Side-chain swaps in a minibinder against a stress-response A/B barrel protein

Target sequence: MPQIQRLTLFKIPDAADLDQALAAYAKLEANNQKDGKPYILQMKAYKLHEDERSQGYTLAARTVFASLDDMKYYDNDCPAHGELKATVKPLIKGGPPLVLYMDF

Starting binder sequence: SSMVEEFWENFLELAAAEGVEMDEEIRNEQWQMIESLARAFEERDGDGDGDDDALENPAYPVLRVLALIVKDEIEEREKERS

A model of the two together, with the target as the first chain:
Amino acid sequence: MPQIQRLTLFKIPDAADLDQALAAYAKLEANNQKDGKPYILQMKAYKLHEDERSQGYTLAARTVFASLDDMKYYDNDCPAHGELKATVKPLIKGGPPLVLYMDF
Amino acid sequence: SSMVEEFWENFLELAAAEGVEMDEEIRNEQWQMIESLARAFEERDGDGDGDDDALENPAYPVLRVLALIVKDEIEEREKERS
Repeated sequence: MPQIQRLTLFKIPDAADLDQALAAYAKLEANNQKDGKPYILQMKAYKLHEDERSQGYTLAARTVFASLDDMKYYDNDCPAHGELKATVKPLIKGGPPLVLYMDF
Repeated sequence: SSMVEEFWENFLELAAAEGVEMDEEIRNEQWQMIESLARAFEERDGDGDGDDDALENPAYPVLRVLALIVKDEIEEREKERS
């Protein structure tokens, strides 16, 4: 079965807020668990270069899951992801995150 | 399709700007990923293909992050060999 690559792009214009969001992803990497074990196969967040063509997106996160079920758990049940969302949501300005996923 | 070719050309430009050089294996992997991305956008936006206005196409920031991802992947493979 193919793995799932997920990309999430955020509009976070303040540099200090961007650093805070990066730290939140580091906590997610350390603390993500399903059934007592880490389940996110790969995770990294990227600062995007300032460029009008980036349309205000300043941060991108890549998360890789073993299955759609694991991604569904990530969205609905993962406490570490819940904490990340609480930290990052107030930092977003100018529109919602762009979320997409694909077979990997 | 023309959207796949457009996305591919933009990706190659962005990857080149990051200094990325791809061997055949990595290039084939990236092509498959770009094809999947283009299909996802065609399904989402059937009639609303961008003309020449890359700044209004939401795919461009995604292509930029894909260039950063492949840069990391190449650096990781280099570390494993050294």

The target is a stress-response A/B barrel domain-containing protein from Pleosporomycetidae. The 82-residue binder lays its third helix across target strands bearing the nonpolar Leu7, Leu9, Leu48, Ala60 and Leu100. Toward one end lies a polar target loop and short helix, from His49 to Tyr57, and toward the other lie target Lys44, Tyr46 and Arg62. The binder's second helix reaches target Met102, and Glu18 in its first helix hydrogen bonds to target His49.

All structures here are modeled, and every effect on binding is a prediction rather than a measurement. Each variant is made from the template, the best design so far, and its swaps are discarded unless it becomes the new template. Swaps are always in the binder, and target residues are labeled as such.

The first variant changes Leu55 to Ser, Asn57 to Tyr and Asp72 to Phe, all in the third helix. Leu55 grazes target Gln55, Asn57 makes a backbone hydrogen bond with that residue, and Asp72 forms a salt bridge with target Lys44 and a hydrogen bond with target Tyr46. Versus the starting template, the variant is predicted to bind far worse. It cannot be placed reliably on the target. Phenylalanine can make neither of the aspartate's polar bonds, a plausible cause, though the other swaps may contribute.

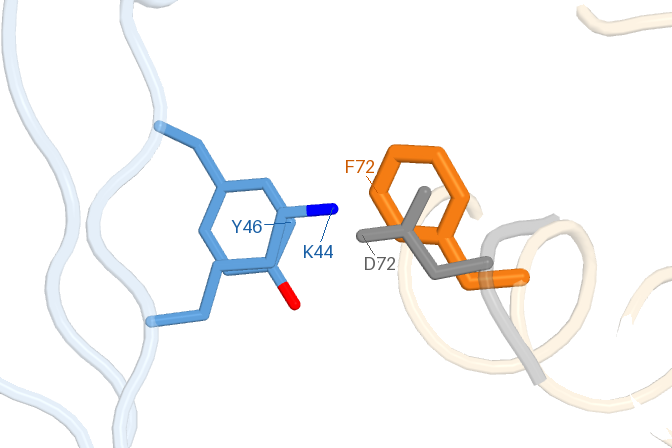
Asp72 to Phe beside target Lys44 and Tyr46, with the old side chain gray, the new one orange and target residues blue. Only one of the repeated predictions is pictured each time, with dashes for its possible hydrogen bonds; the discussion ignores those that don't recur across predictions.

Pro61 to Gln and Arg64 to Lys alter the middle of the same helix. Pro61 nestles against target Leu9, Ser54, Gln55 and Tyr57, while Arg64 pairs with target Asp51 and hydrogen bonds to target Ser54. After these swaps, the binder is expected to bind much more loosely. No dependable pose emerges. Glutamine may be too long and polar for the proline's niche, or lysine may fail to reproduce the arginine's bonds.

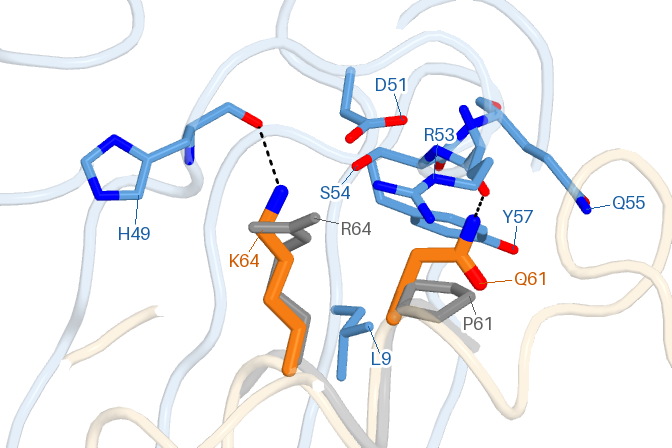
Pro61 to Gln and Arg64 to Lys among target Leu9, Asp51, Ser54 and Tyr57.

Leu55 to Glu puts a charge where the leucine only brushes target Gln55. Relative to the template, the swap makes the predicted interaction neither stronger nor weaker. The glutamate finds no lasting partner, and although Met33 and Phe41 settle against target Phe104 and Leu100, the leucine seems to matter little.

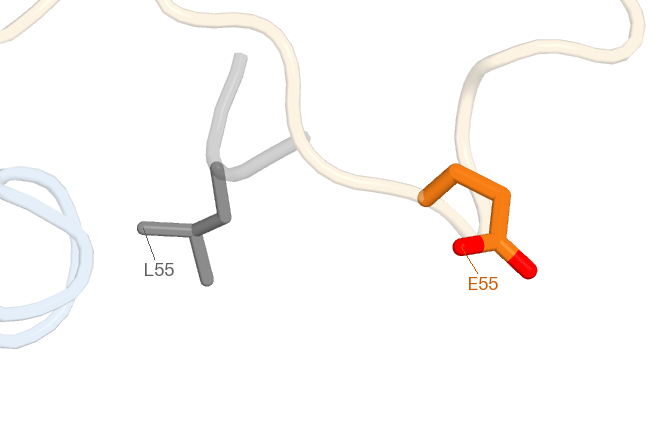
Leu55 to Glu, with the old binder laid onto the new pose and no target residue near enough to draw.

Leu55 to Asn comes with Ile69 to Trp, replacing that same peripheral leucine and a third-helix isoleucine that rests on target Tyr46 and Arg62. The computed verdict is reduced binding. The tryptophan leans on target Gln5 and Arg62, leaving the tyrosine, and Arg64 loses its salt bridge. Since position 55 tolerated glutamate, the bulky indole is the likelier cause.

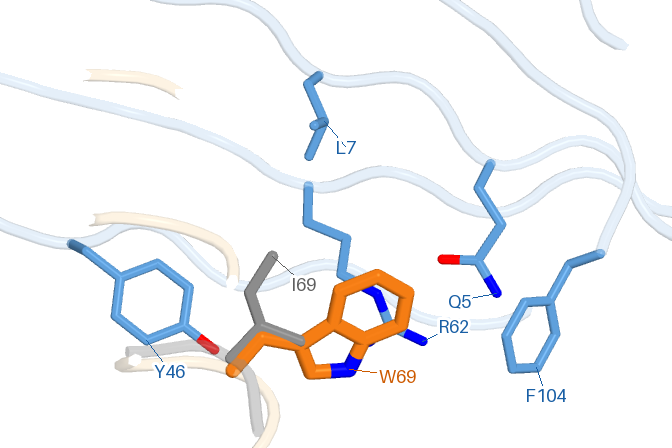
Ile69 to Trp near target Gln5, Tyr46 and Arg62.

Ala54 to Gln and Glu56 to Asp change two residues early in the third helix that skim target Gln55. Versus the template, the variant is expected to bind about equally well. Gln54 makes no stable contact and Asp56 stays marginal, suggesting that both sit at the fringe of the interface.

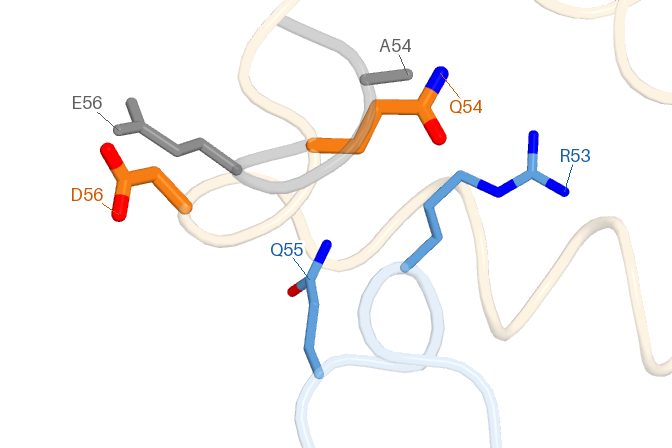
Glu56 to Asp and Ala54 to Gln near target Arg53 and Gln55.

Arg64 to Gln removes a positive charge that pairs with target Asp51 but also lies close to the positive target Arg53. After this swap, the binder is predicted to bind tighter, and the variant becomes the template. Gln64 keeps the hydrogen bond to target Ser54, lies against target Leu48 and His49, and bonds to that histidine's backbone. An exposed salt bridge is often worth little, so gaining a backbone bond and relieving charge repulsion may outweigh its loss.

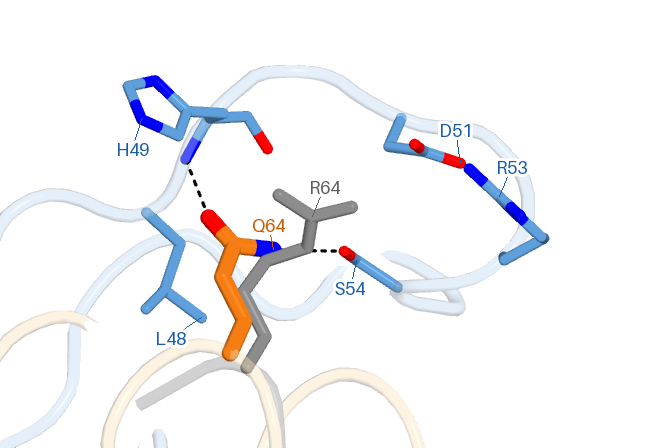
Arg64 to Gln among target Leu48, His49, Asp51, Arg53 and Ser54.

Leu68 to Ile reshapes a third-helix side chain lying on target Tyr46. Relative to the template, the modeled interaction is about as strong. Isoleucine holds that contact and also reaches target His49, so either nonpolar shape appears to serve.

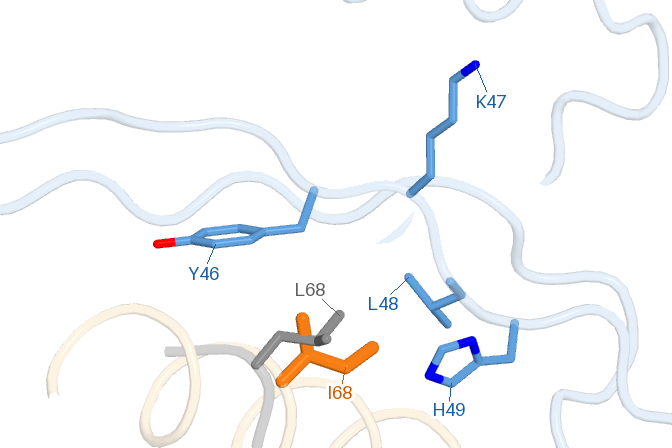
Leu68 to Ile beside target Tyr46 and His49.

Asp72 to Trp replaces the acid that bonds to target Lys44 and Tyr46. The predicted verdict is sharply reduced binding. Tryptophan touches the lysine but makes neither polar bond, and farther along the helix Gln64 loses its bond to the target His49 backbone. This single swap suggests that the small, charged aspartate anchors the helix in a way that aromatic bulk cannot.

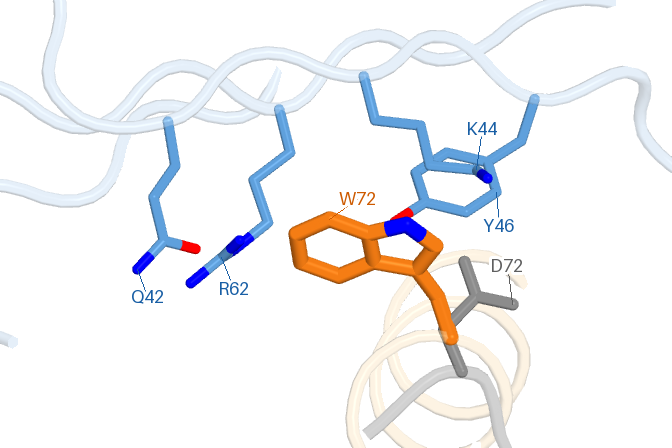
Asp72 to Trp near target Lys44, Tyr46 and Arg62.

Glu56 to Arg reverses the charge of a residue that hardly reaches target Gln55. Versus the template, it is predicted to bind about as well. Arginine is just as peripheral, and with aspartate also tolerated, charge here seems unimportant.

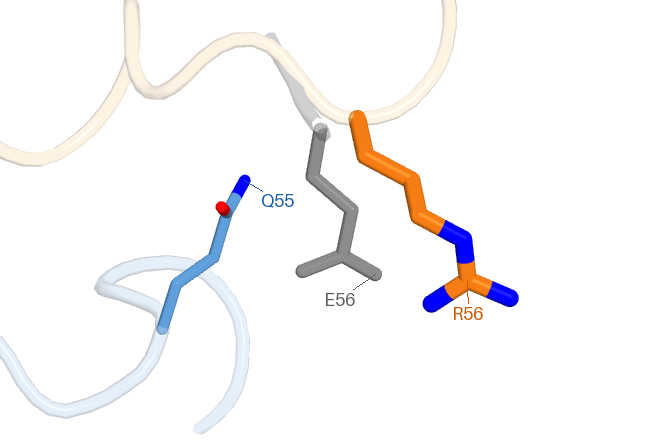
Glu56 to Arg near target Gln55.

Val65 to Ile adds one carbon in the middle of the third helix, where the valine meets target Tyr46 and Ala60. After the swap, the binder is expected to bind more loosely. Isoleucine has the same partners, so the contacts do not explain the loss. The space over the target strands may be too tight for it.

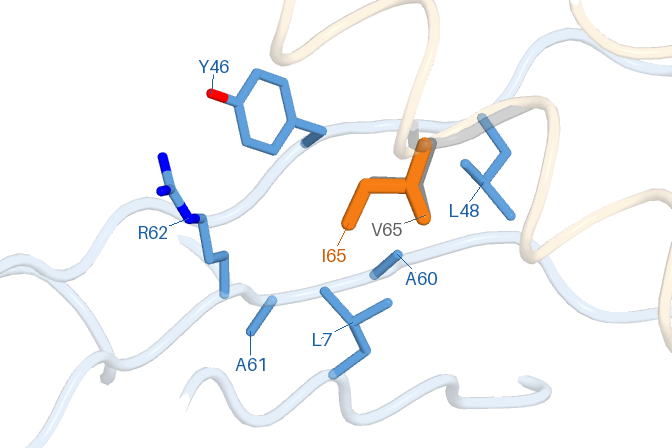
Val65 to Ile among target Leu7, Tyr46, Leu48 and Ala60.

Ile69 to Tyr puts a ring where the isoleucine touches target Tyr46 and Arg62. Relative to the template, the computed interaction is neither stronger nor weaker. The new ring keeps only the arginine contact, and Asp72 stops resting on target Tyr46, while Tyr60 gains a hydrogen bond to target Asp51. The isoleucine's contact with the target tyrosine looks dispensable.

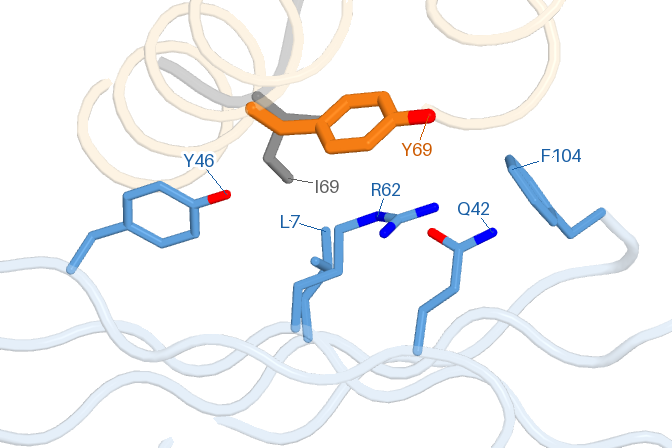
Ile69 to Tyr near target Leu7, Tyr46 and Arg62.

Leu37 to Glu and Phe41 to Ile alter the second helix, where both residues lightly touch target Leu100 and Leu37 also grazes target Met102. The modeled verdict is reduced binding. Glu37 remains at the edge of this nonpolar patch, and Ile41 falls out of contact. A charge beside greasy side chains, the shorter reach of isoleucine, or both could be responsible.

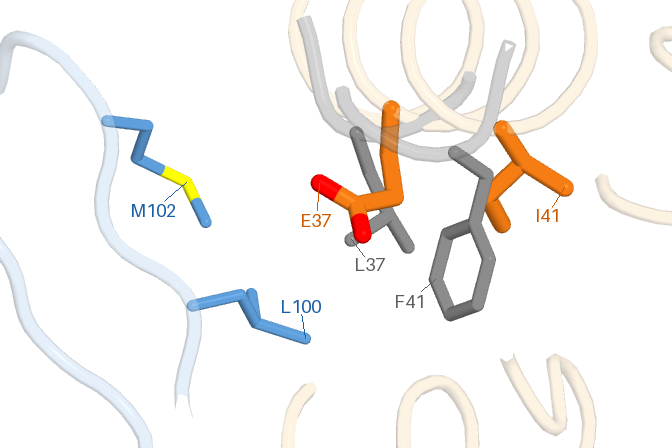
Leu37 to Glu and Phe41 to Ile beside target Leu100 and Met102.

Pro58 to Gln and Pro61 to Ala remove two third-helix prolines, the first resting on target Leu98 and the second on target Leu9, Ser54 and Tyr57. Versus the template, the variant is expected to bind equally well. Gln58 keeps the leucine contact and hydrogen bonds to target Tyr57, while Ala61 gives up target Leu9. Asn57 also loses its backbone bond to target Gln55, so gains and losses may cancel.

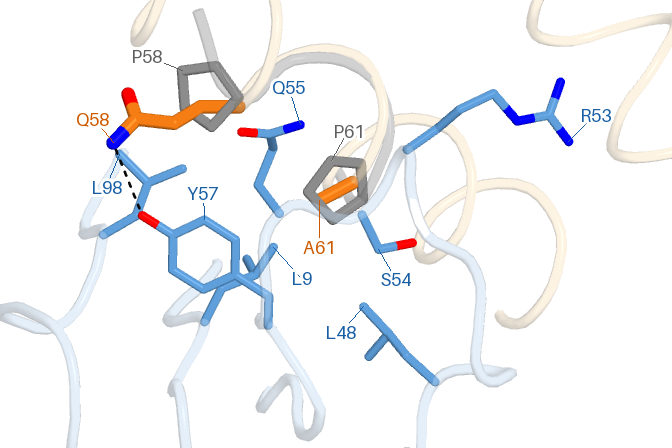
Pro61 to Ala and Pro58 to Gln among target Leu9, Ser54, Tyr57 and Leu98.

The next variant repeats Pro58 to Gln and Pro61 to Ala and adds Asn57 to Gly, at the residue whose backbone bond reaches target Gln55 in the template. After all three swaps, the binder is predicted to bind tighter, and this becomes the template. Gln58 and Ala61 both lie against target Tyr57, Gly57 makes only glancing contact, and Asp53 now supplies a backbone hydrogen bond to target Gln55. Glycine makes the difference in this background, perhaps because its small size and flexibility let the nearby chain settle against the target.

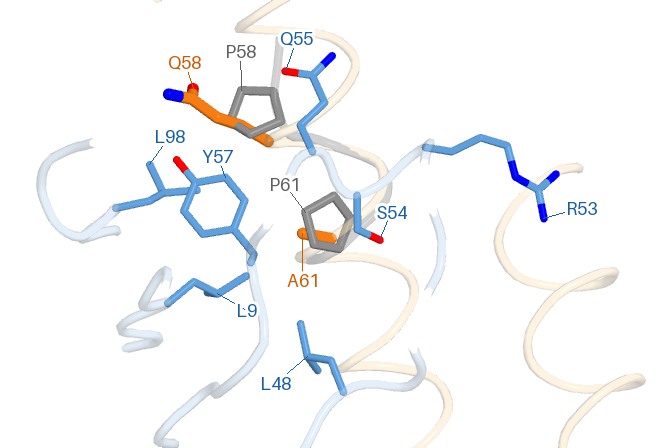
Pro61 to Ala and Pro58 to Gln in the Gly57 variant, near target Ser54, Gln55, Tyr57 and Leu98.

Gln32 to Arg changes a second-helix residue with no regular target partner. Relative to the template, the predicted interaction is essentially as strong. Arginine finds no partner either, which probably explains the indifference.

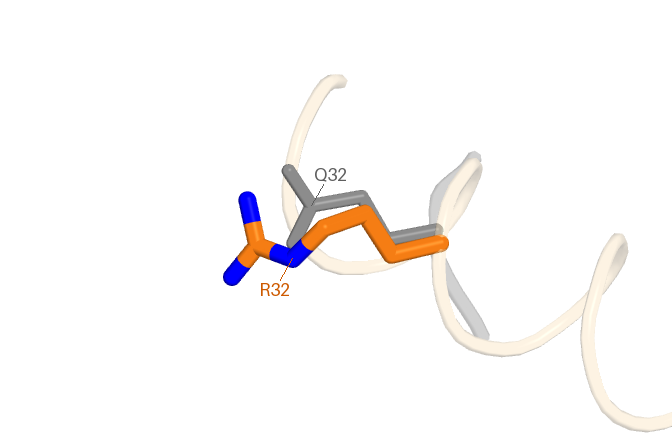
Gln32 to Arg, with no target residue close enough to show.

Ala54 to Met and Gly57 to Phe enlarge two residues that skirt target Gln55, with the glycine also near target Arg53 and Ser54. The computed verdict is reduced binding. Met54 makes no lasting contact, and Phe57 presses on target Gln55, whose bond with Asp53 disappears. Position 54 accepted glutamine earlier, so crowding by the phenyl ring is the more plausible cause.

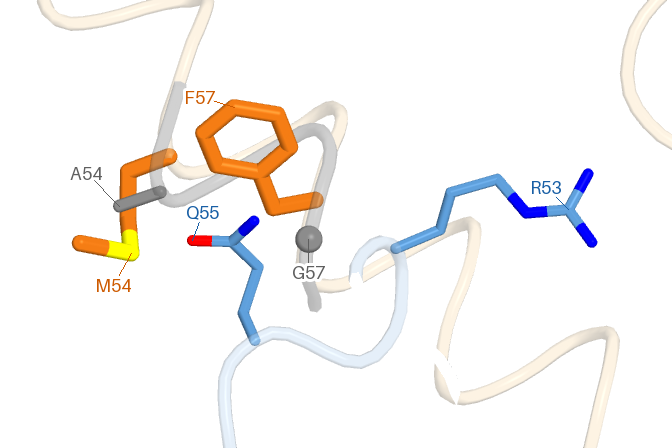
Gly57 to Phe and Ala54 to Met near target Arg53 and Gln55.

Phe41 to Glu, Gln64 to Asp and Val65 to Ser make the binding face more polar. Phe41 covers target Leu100, Gln64 bonds to target His49 and Ser54, and Val65 sits on target Tyr46, Leu48 and Ala60. Versus the template, the variant is predicted to bind far worse. Glu41 loses contact and Ser65 scarcely reaches the strands. Asp64 still bonds to the histidine but no longer to the target serine. Lost nonpolar packing probably matters, though the three effects cannot be separated.

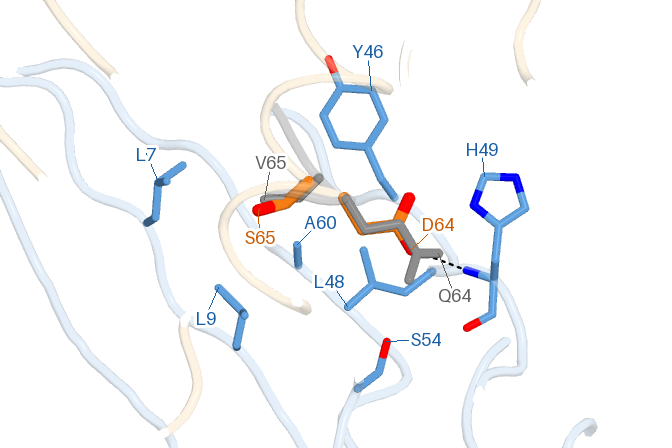
Gln64 to Asp and Val65 to Ser among target Leu48, His49, Ser54 and Ala60.

Ala40 to Val enlarges a second-helix residue with no consistent target contact, and Ile69 to Ala trims the one lying on target Tyr46 and Arg62. After these swaps, the binder is expected to bind tighter, and both enter the template. Val40 just reaches target Leu100, Tyr101 and Met102, while Ala69 only grazes the isoleucine's partners. Leu37, Val65 and Leu66 gain contact with target Met102, Leu9 and Leu7, respectively. The helices may seat better on the nonpolar strands, but neither swap can be credited alone.

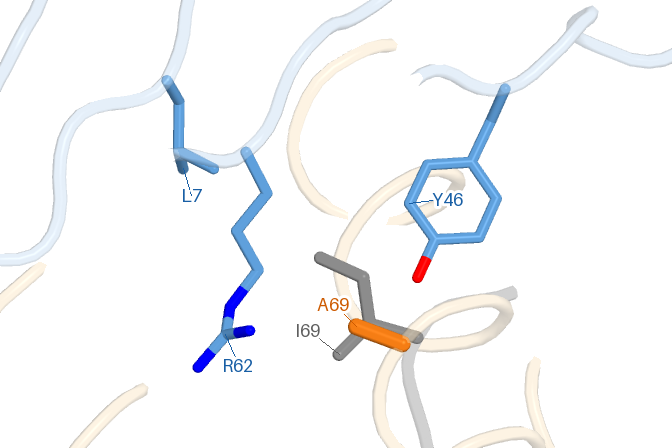
Ile69 to Ala near target Leu7, Tyr46 and Arg62.

Asp51 to Thr changes a binder loop residue without a steady partner, and Val62 to Ala shortens a third-helix residue resting on target Leu9. Relative to the template, the modeled interaction is neither stronger nor weaker. Thr51 stays unengaged, and Ala62 only brushes target Leu7, Leu9 and Leu100. Val65 shifts onto target Leu7 and Tyr46, and Arg44 onto target Leu100, which may compensate.

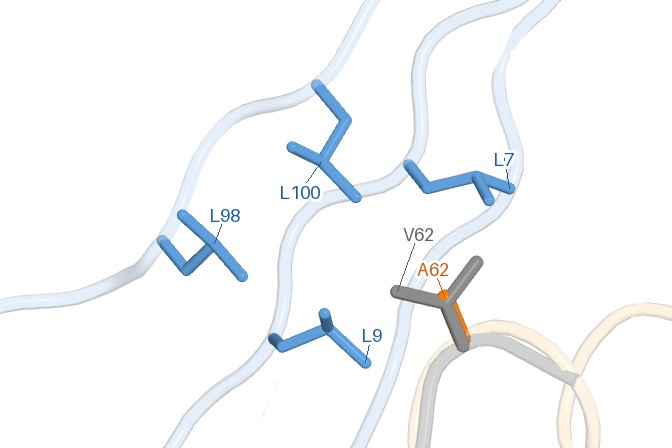
Val62 to Ala among target Leu7, Leu9, Leu98 and Leu100.

The best design overall carries Ala40 to Val, Asn57 to Gly, Pro58 to Gln, Pro61 to Ala, Arg64 to Gln and Ile69 to Ala. It is predicted to bind far better than the starting binder, with a confidently modeled interface.

Final binder sequence: SSMVEEFWENFLELAAAEGVEMDEEIRNEQWQMIESLARVFEERDGDGDGDDDALEGQAYAVLQVLALAVKDEIEEREKERS

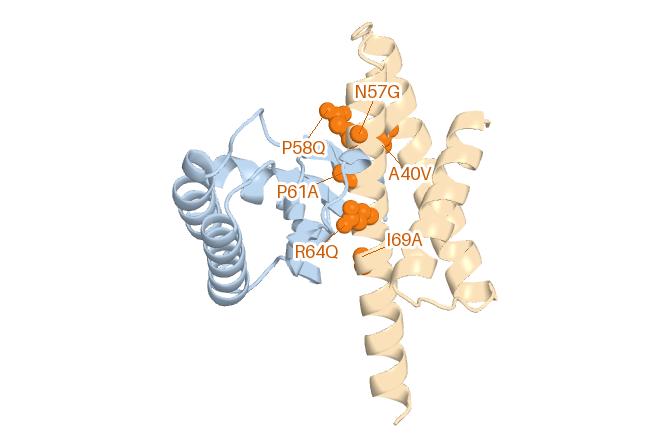
The whole final complex, with the target pale blue, the binder pale orange and side chains that differ from the start as orange spheres.

The predictions favor a helix with a compact nonpolar center and precisely placed polar groups around it. Binder Val62, Val65 and Leu66 cover target Leu7, Leu9 and Ala60. Position 62 tolerates alanine, but 65 does best as valine, ahead of isoleucine and probably serine. Leucine or isoleucine at 68 suits target Tyr46. The best-supported polar choices are Asp72, facing target Lys44 and Tyr46, and a neutral Gln64, bonding to target Ser54 and the target His49 backbone.

Near target Gln55 and Tyr57, the models prefer binder Gly57 together with Gln58 and Ala61. They also favor Ala69 paired with Val40, and keeping the nonpolar Leu37 and Phe41 over target Leu100 and Met102. They argue against an aromatic residue at 72 and, less certainly because the swaps came in groups, against bulk at 57, glutamine at 61, tryptophan at 69 and acids facing the nonpolar patch. Binder positions 32, 51, 54, 55 and 56 appear to offer little predicted gain.